Nanobody recognition of a histidine-rich strand in a DUF4625 protein

A histidine sat at the heart of the site, the middle one of three that alternate with other residues along a strand. Its imidazole ring can donate a hydrogen bond, accept one, or lie against another side chain. The strand belonged to a DUF4625 domain-containing protein from a Saprospiraceae bacterium, and the binder was a nanobody (VHH). Nothing was tested at the bench: all structures and effects on binding came from computation.

Target sequence: MKKFLFLGLLLGIFMFNACKDDDTTTEPDYHAHIHSPAANSTYAVGDTVAIEVDFEDHNGGTVHHINVRIFNKSTGTEIYNQPTEPHVHSPASYTFEGTEVLDGVTPGTYTLEAKVWGHDDGVSEEVSSIDFTVN

Starting nanobody: EVQLVESGGGLVQAGGSLRLSCVASGIVNGLNDMAWYRQPPGNERDWVATIMKYGKLYADSVKGRFTVSRDNAKNTLYLQMNSLEPEDTATYYCWDYDREIWGQGTLVTVSS

Co-folded model of the target and the binder:
């Protein structure tokens, strides 16, 4: 009799997870909040930039894919691209952390671009960005 | 034109408390996603807390001591700061994620 109670609990948990967390009924509402670097911050060549971006689905669904990169705003020269796979499959939110040493970069304005998207490329894509200066 | 104005900063002894306010002008339907940042003397701005429709996030250095909240009827964001430490000394800024604007800042000095 105890074994039947465990089966009932497991079935309940399974059905709840399968029905809600798989995004079957709700369009995603993705947001990317760039915690670091702060918008309009200033660094020197040779500094280390801490990178922290919080990705969320405000409708409680799954964060499927993310990308974080940094490029020179004037030239488009990329100085950082996340070293990890875009596909994260994280329930509700995902926090990206990284660092970049600004050695050998040209002084100027740089953009950190944070992108989050759905199961398929080009679906429910959200892009956020901030600028910072390297002197 | 939307502007953010912080207030409530000042000098406080270690172990003390302060409540910061950020009033948003020109916002029609309350606040969306907002954050508090702080800039210690001689350093970059550090993220402190974010408030969103569905939750709140805190930097590890302030968890359990600081609480972010808002009053959408007043278009006001708050930061309750308890158990203040000298390392909390900074100019505190609010940030509006959607509009990408900073407030002017309010100085908090925590003395030993």
């Amino acid at each position: 009799m105890k074994k039947f109670l465990f089966l009932g609990l497991l079935l309940g948990i399974f059905m709840f997870n399968a029905c809600k967390d798989d995004d079957t009924t709700t369009e995603p509402d993705y947001h990317a909040h760039i915690h670091s670097p702060a918008a309009n911050s200033t660094y020197a060549v040779g500094d280390t930039v801490a990178i922290e971006v919080d990705f969320e689905d405000h409708n409680g669904g799954t964060v499927h894919h993310i990308n974080v990169r940094i490029f020179n705003k004037s030239t488009g020269t990329e100085i950082y691209n996340q070293p990890t796979e875009p596909h994260v499959h994280s329930p509700a939110s995902y926090t990206f952390e990284g660092t970049e040493v600004l050695d050998g970069v040209t002084p100027g304005t740089y953009t950190l671009e944070a992108k989050v998207w759905g199961h398929d490329d080009g679906v429910s894509e959200e892009v956020s960005s901030i600028d910072f200066t390297v002197n | 034109e939307v502007q953010l104005v912080e207030s409530g900063g000042g000098l406080v002894q270690a172990g003390g408390s302060l409540r910061l306010s950020c009033v948003a002008s020109g916002i029609v339907n309350g606040l969306n996603d907002m954050a508090w940042y702080r800039q210690p003397p001689g350093n970059e701005r550090d993220w402190v807390a974010t408030i969103m429709k569905y939750g709140k996030l805190y930097a590890d250095s302030v968890k359990g001591r600081f609480t972010v909240s808002r009053d959408n009827a007043k278009n006001t964001l708050y930061l309750q700061m308890n158990s203040l430490e000298p390392e909390d000394t900074a100019t505190y800024y609010c940030w509006d994620y959607d509009r990408e604007i900073w407030g002017q800042g309010t100085l908090v000095t925590v003395s030993s």

Residues are numbered sequentially along each chain, not by an antibody scheme. In the starting model, binder D33 in CDR1 hydrogen-bonded to target H31 and H33, and binder M52 and Y97 also lay against target H33. In CDR2, Y54 met target H58 and L57 met target D54. The framework residues Y37, W47, W95 and W102 covered target H35, A38 and A39. A script chose each mutation and applied it to the best design so far, called the parent. Only mutations that improved on the parent were carried forward.

Round 1. M52S raised computed binding sharply. The methionine, in CDR2, had rested against target H33 and E56. Serine gave up that packing and hydrogen-bonded to E56, while binder Y54 gained contact with target A92. A small polar side chain probably suited this partly acidic spot better than a long hydrophobic one, and may have let the loop settle closer. The mutant became the parent.

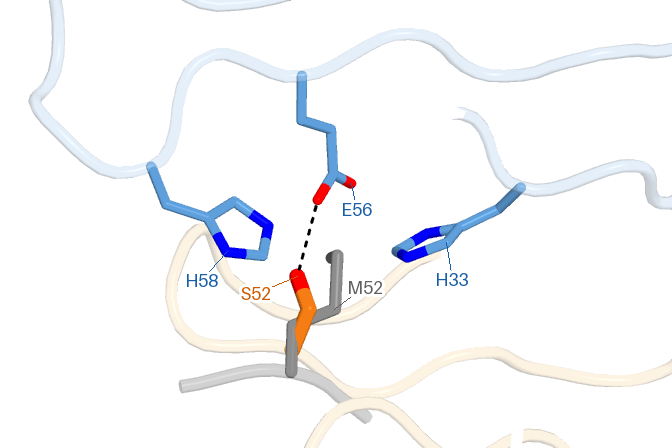
M52S beside target H33, E56 and H58, with the old side chain in gray, the new one in orange and target residues in blue. In every panel, a dashed line is a polar contact in that particular model; the text follows the consensus of the predictions, so the two can differ.

Round 2. S52Q was predicted to impair binding severely. Glutamine exchanged the serine's bond to target E56 for bonds to target H33 and D54, and lay against H33 and E56 much as methionine had. Its neighbours changed partners too: binder D33 lost its bond to target H31, binder Y54 left E56, and both formed hydrogen bonds with target H58. A long side chain here seemed to disturb the surrounding contacts, whether or not it was polar.

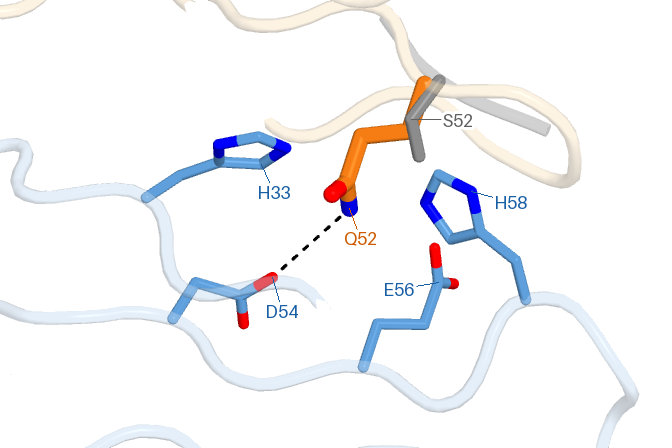
S52Q among target H33, D54, E56 and H58.

Round 3. For D33K, the predicted effect was strongly negative. The parent's aspartate bonded to target H31 and H33, although it also sat near the like charge of target E56. Lysine would relieve that repulsion, but it is much longer and its charged amine cannot accept hydrogen bonds. The mutant could not be placed reliably on the target, so losing the histidine bonds was only a likely cause.

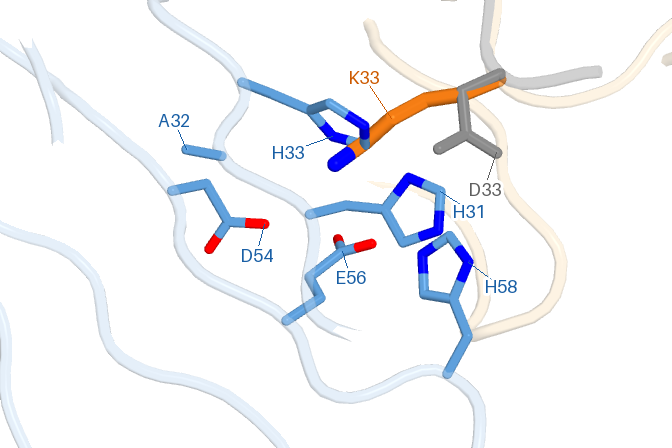
D33K laid onto the parent's pose, with target H31, H33, D54, E56 and H58.

Round 4. With D33W, computed binding fell steeply. A broad indole replaced the compact carboxylate that had linked target H31 and H33, and no trustworthy arrangement of the complex emerged. Tryptophan can stack with histidine, but that possibility apparently did not make up for its bulk and the missing acceptor oxygens.

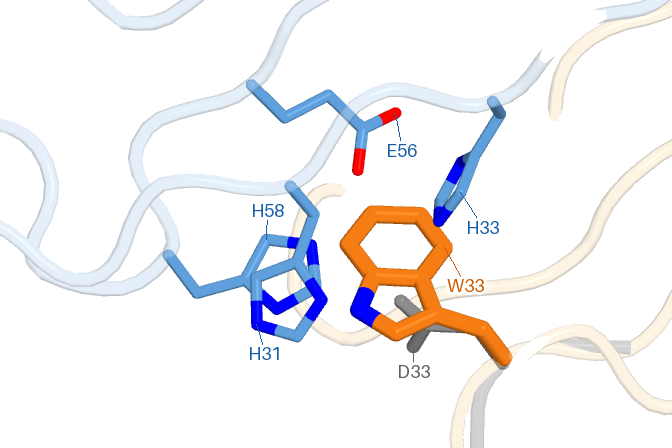
D33W superimposed on the parent's pose near target H31, H33, E56 and H58.

Round 5. D33H was predicted to diminish binding greatly. Histidine can form hydrogen bonds, but it is larger than aspartate and lacks its negative charge. The mutant's contacts remained uncertain, yet the result suggested that target H31 and H33 needed more from a partner than a general capacity for hydrogen bonding.

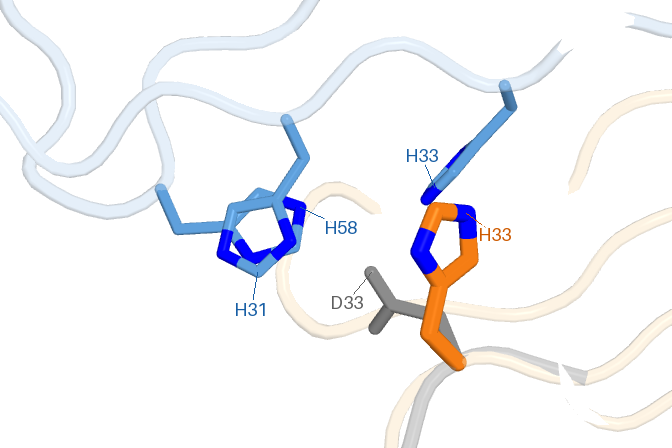
D33H overlaid on the parent's pose, alongside target H31, H33 and H58.

Round 6. Y97P, in CDR3, had a large negative effect on predicted binding. The tyrosine had leaned on target H33, whereas the proline mutant yielded no dependable binding geometry. Proline both removes the aromatic ring and constrains the backbone, and this round could not separate the two effects.

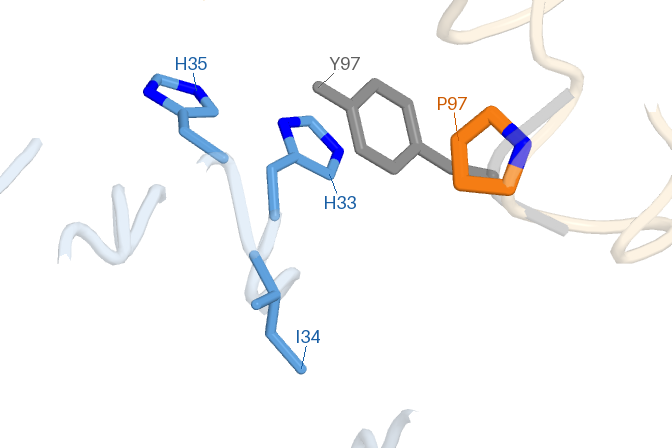
Y97P placed on the parent's pose, with target H33, I34 and H35.

Round 7. Computed binding went far down with Y97S. Serine kept a hydroxyl and imposed none of proline's backbone constraint, but was probably too short to cover target H33 as tyrosine had. Although the mutant's position on the target was unresolved, the result pointed to a need for the ring itself.

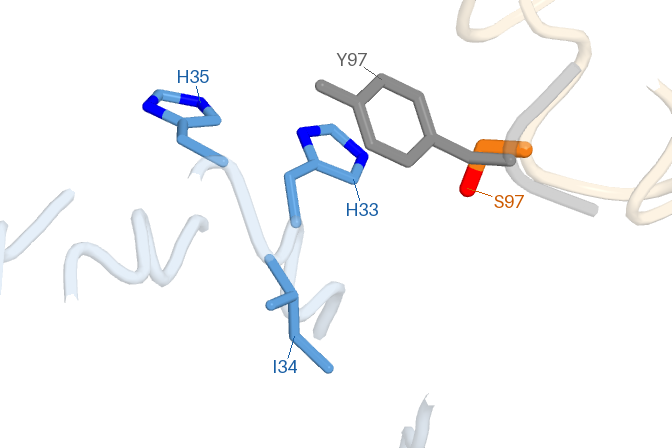
Target H33, I34 and H35 around Y97S, shown in the parent's pose.

Round 8. K53Y was predicted to impair binding. At this CDR2 position, lysine and tyrosine both lay against target H58, so the ring brought no new partner. Elsewhere, binder D33 lost its hydrogen bond to target H31, an indirect change that may have accounted for the decline.

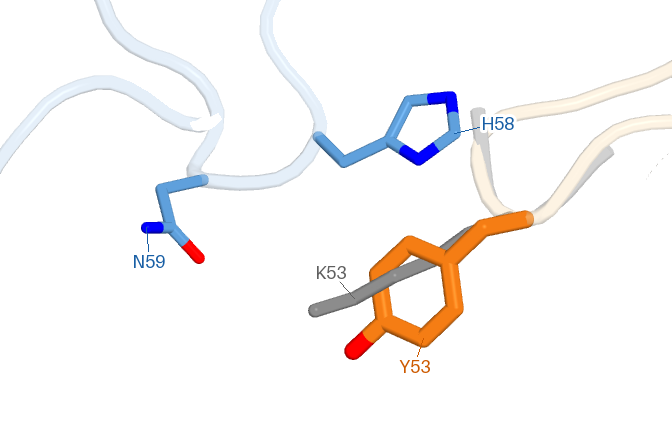
K53Y next to target H58 and N59.

Round 9. The predicted effect of Y97W was heavily negative. Tryptophan preserved the aromatic character of the tyrosine that met target H33, yet the complex could not be modelled with confidence. Aromaticity alone was evidently insufficient, perhaps because the larger ring system did not fit the space.

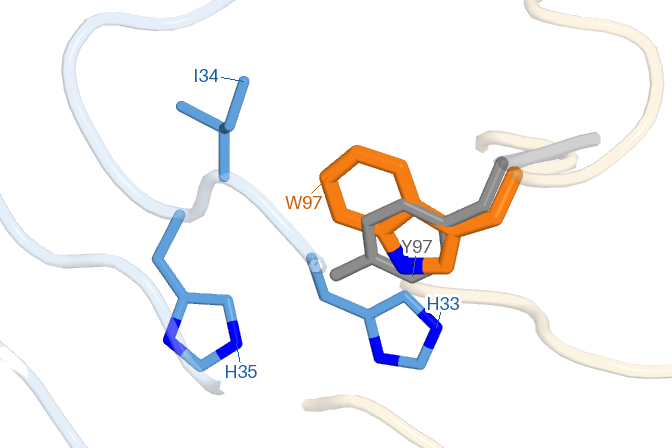
Y97W superimposed on the parent's pose beside target H33, I34 and H35.

Round 10. E100K was predicted to boost binding. The glutamate, in CDR3, had only grazed target S129, whereas lysine hydrogen-bonded to both its side chain and its backbone. These bonds may have supplied the gain, as may the removal of a negative charge facing a generally acidic protein. Across the interface, binder D33 was no longer close to target E56, and binder S52 lost its bond to that residue. This design, carrying M52S/E100K, became the parent.

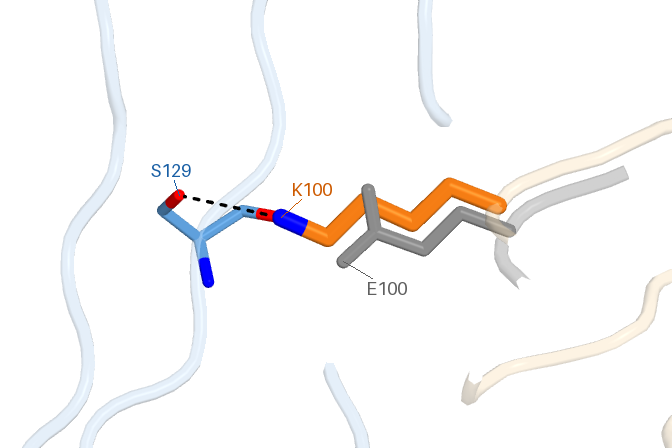
E100K and target S129.

Round 11. T50Y sent computed binding sharply down. The threonine, in CDR2, had made only glancing contact with target H33 and H35, and the tyrosine mutant had no reliable placement. Light contact need not mean spare room: a large ring here probably crowded the histidine strand.

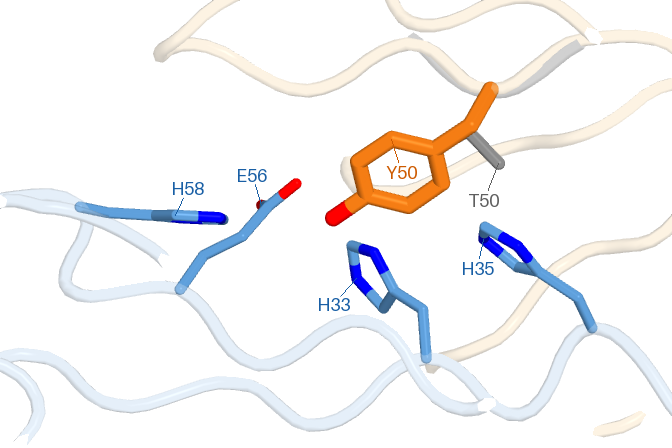
T50Y laid onto the parent's pose, with target H33, H35, E56 and H58.

Round 12. K100Y left computed binding essentially unchanged. Tyrosine kept the bond to the backbone of target S129 and traded the bond to its side chain for packing against target I130. Binder S52 regained its bond to target E56, but binder D33 again approached that like charge, and binder K53 lost a salt bridge that the parent made with target D29. The tie suggested that position 100 did not require a positive charge. Lysine was retained.

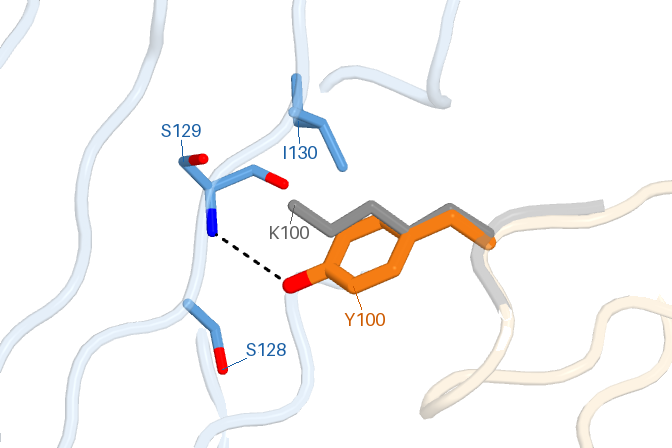
K100Y alongside target S128, S129 and I130.

Round 13. Y97E was predicted to diminish binding substantially. Glutamate still touched target H33 and added a hydrogen bond to it, but binder D33 lost its own bond to that histidine. Binder W47 gained a bond to target H35, binder T50 settled against H33, and binder E44 shifted from target S41 and T42 to Y43. The new carboxylate may have competed with D33 while failing, like the other replacements, to reproduce the fit of tyrosine's ring.

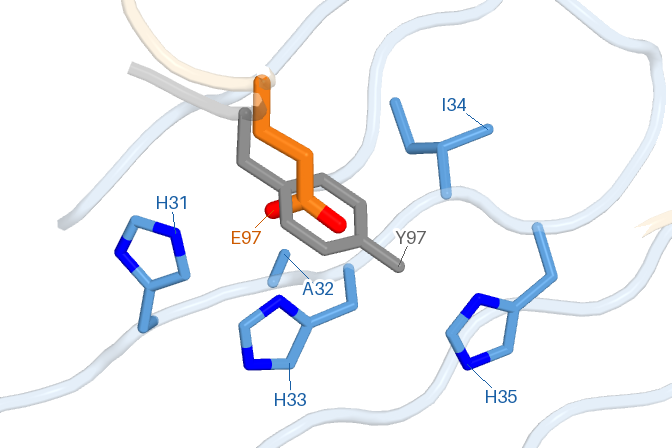
Y97E against the target strand from H31 to H35.

Round 14. D33S had a strongly negative predicted effect. Serine is small enough that crowding was an unlikely cause, although the mutant's contacts could not be established. Its neutral hydroxyl presumably could not span target H31 and H33 as the carboxylate had.

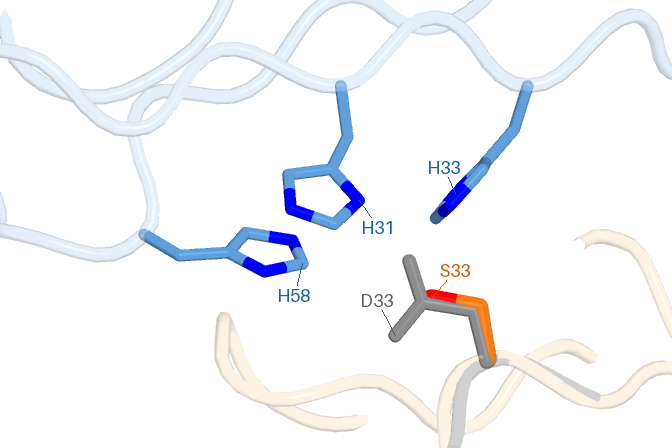
D33S overlaid on the parent's pose near target H31, H33 and H58.

Round 15. Computed binding dropped a long way with D33T. Threonine is close to aspartate in size, but offered target H31 and H33 only a hydroxyl and a methyl group, and it gave no convincing model of the complex. Together with the other replacements here, this implied that the histidines preferred a short, negatively charged acceptor.

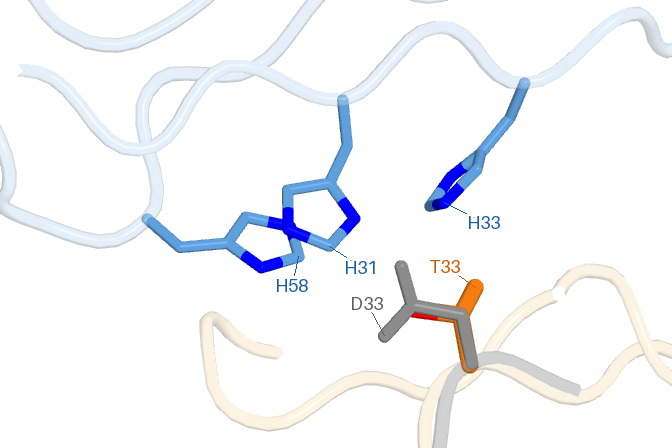
D33T shown in the parent's pose, with target H31, H33 and H58.

The best design overall carried M52S/E100K. Its computed binding was far above that of the starting nanobody, and its interface was predicted with confidence.

Final nanobody: EVQLVESGGGLVQAGGSLRLSCVASGIVNGLNDMAWYRQPPGNERDWVATISKYGKLYADSVKGRFTVSRDNAKNTLYLQMNSLEPEDTATYYCWDYDRKIWGQGTLVTVSS

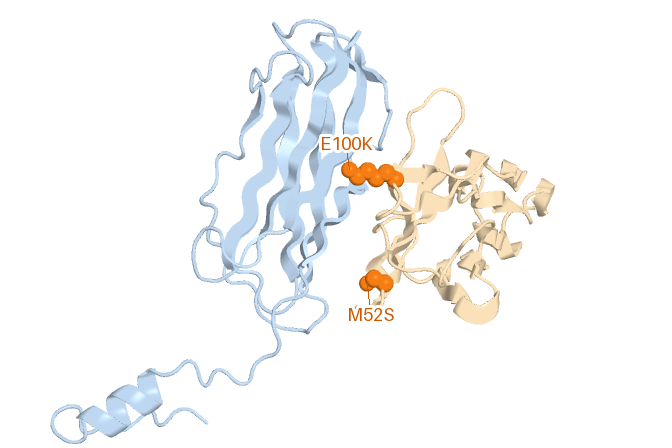
The whole final complex, with the target in pale blue, the binder in pale orange and the side chains changed by M52S/E100K as orange spheres.

The predictions favored a binder fitted closely to the target's histidine strand, with aspartate at position 33 bonding to target H31 and H33 and tyrosine at 97 lying against H33. Neither position tolerated any replacement tried. Binder Y37, W47, W95 and W102 covered target H35, A38 and A39, with Y37 and W102 also bonding to the target backbone, but these residues were never mutated and their importance remained untested.

Around that core, the models preferred serine at binder position 52, probably for its small size, since its bond to target E56 was absent from the final complex. They preferred lysine to tyrosine at 53, near target D29 and H58. At 100, lysine and tyrosine served about equally, each reaching the backbone of target S129. The changes to avoid were long side chains at 52, a bulky ring at 50, and new hydrogen bonds gained at the expense of those between binder D33 and the target's histidines.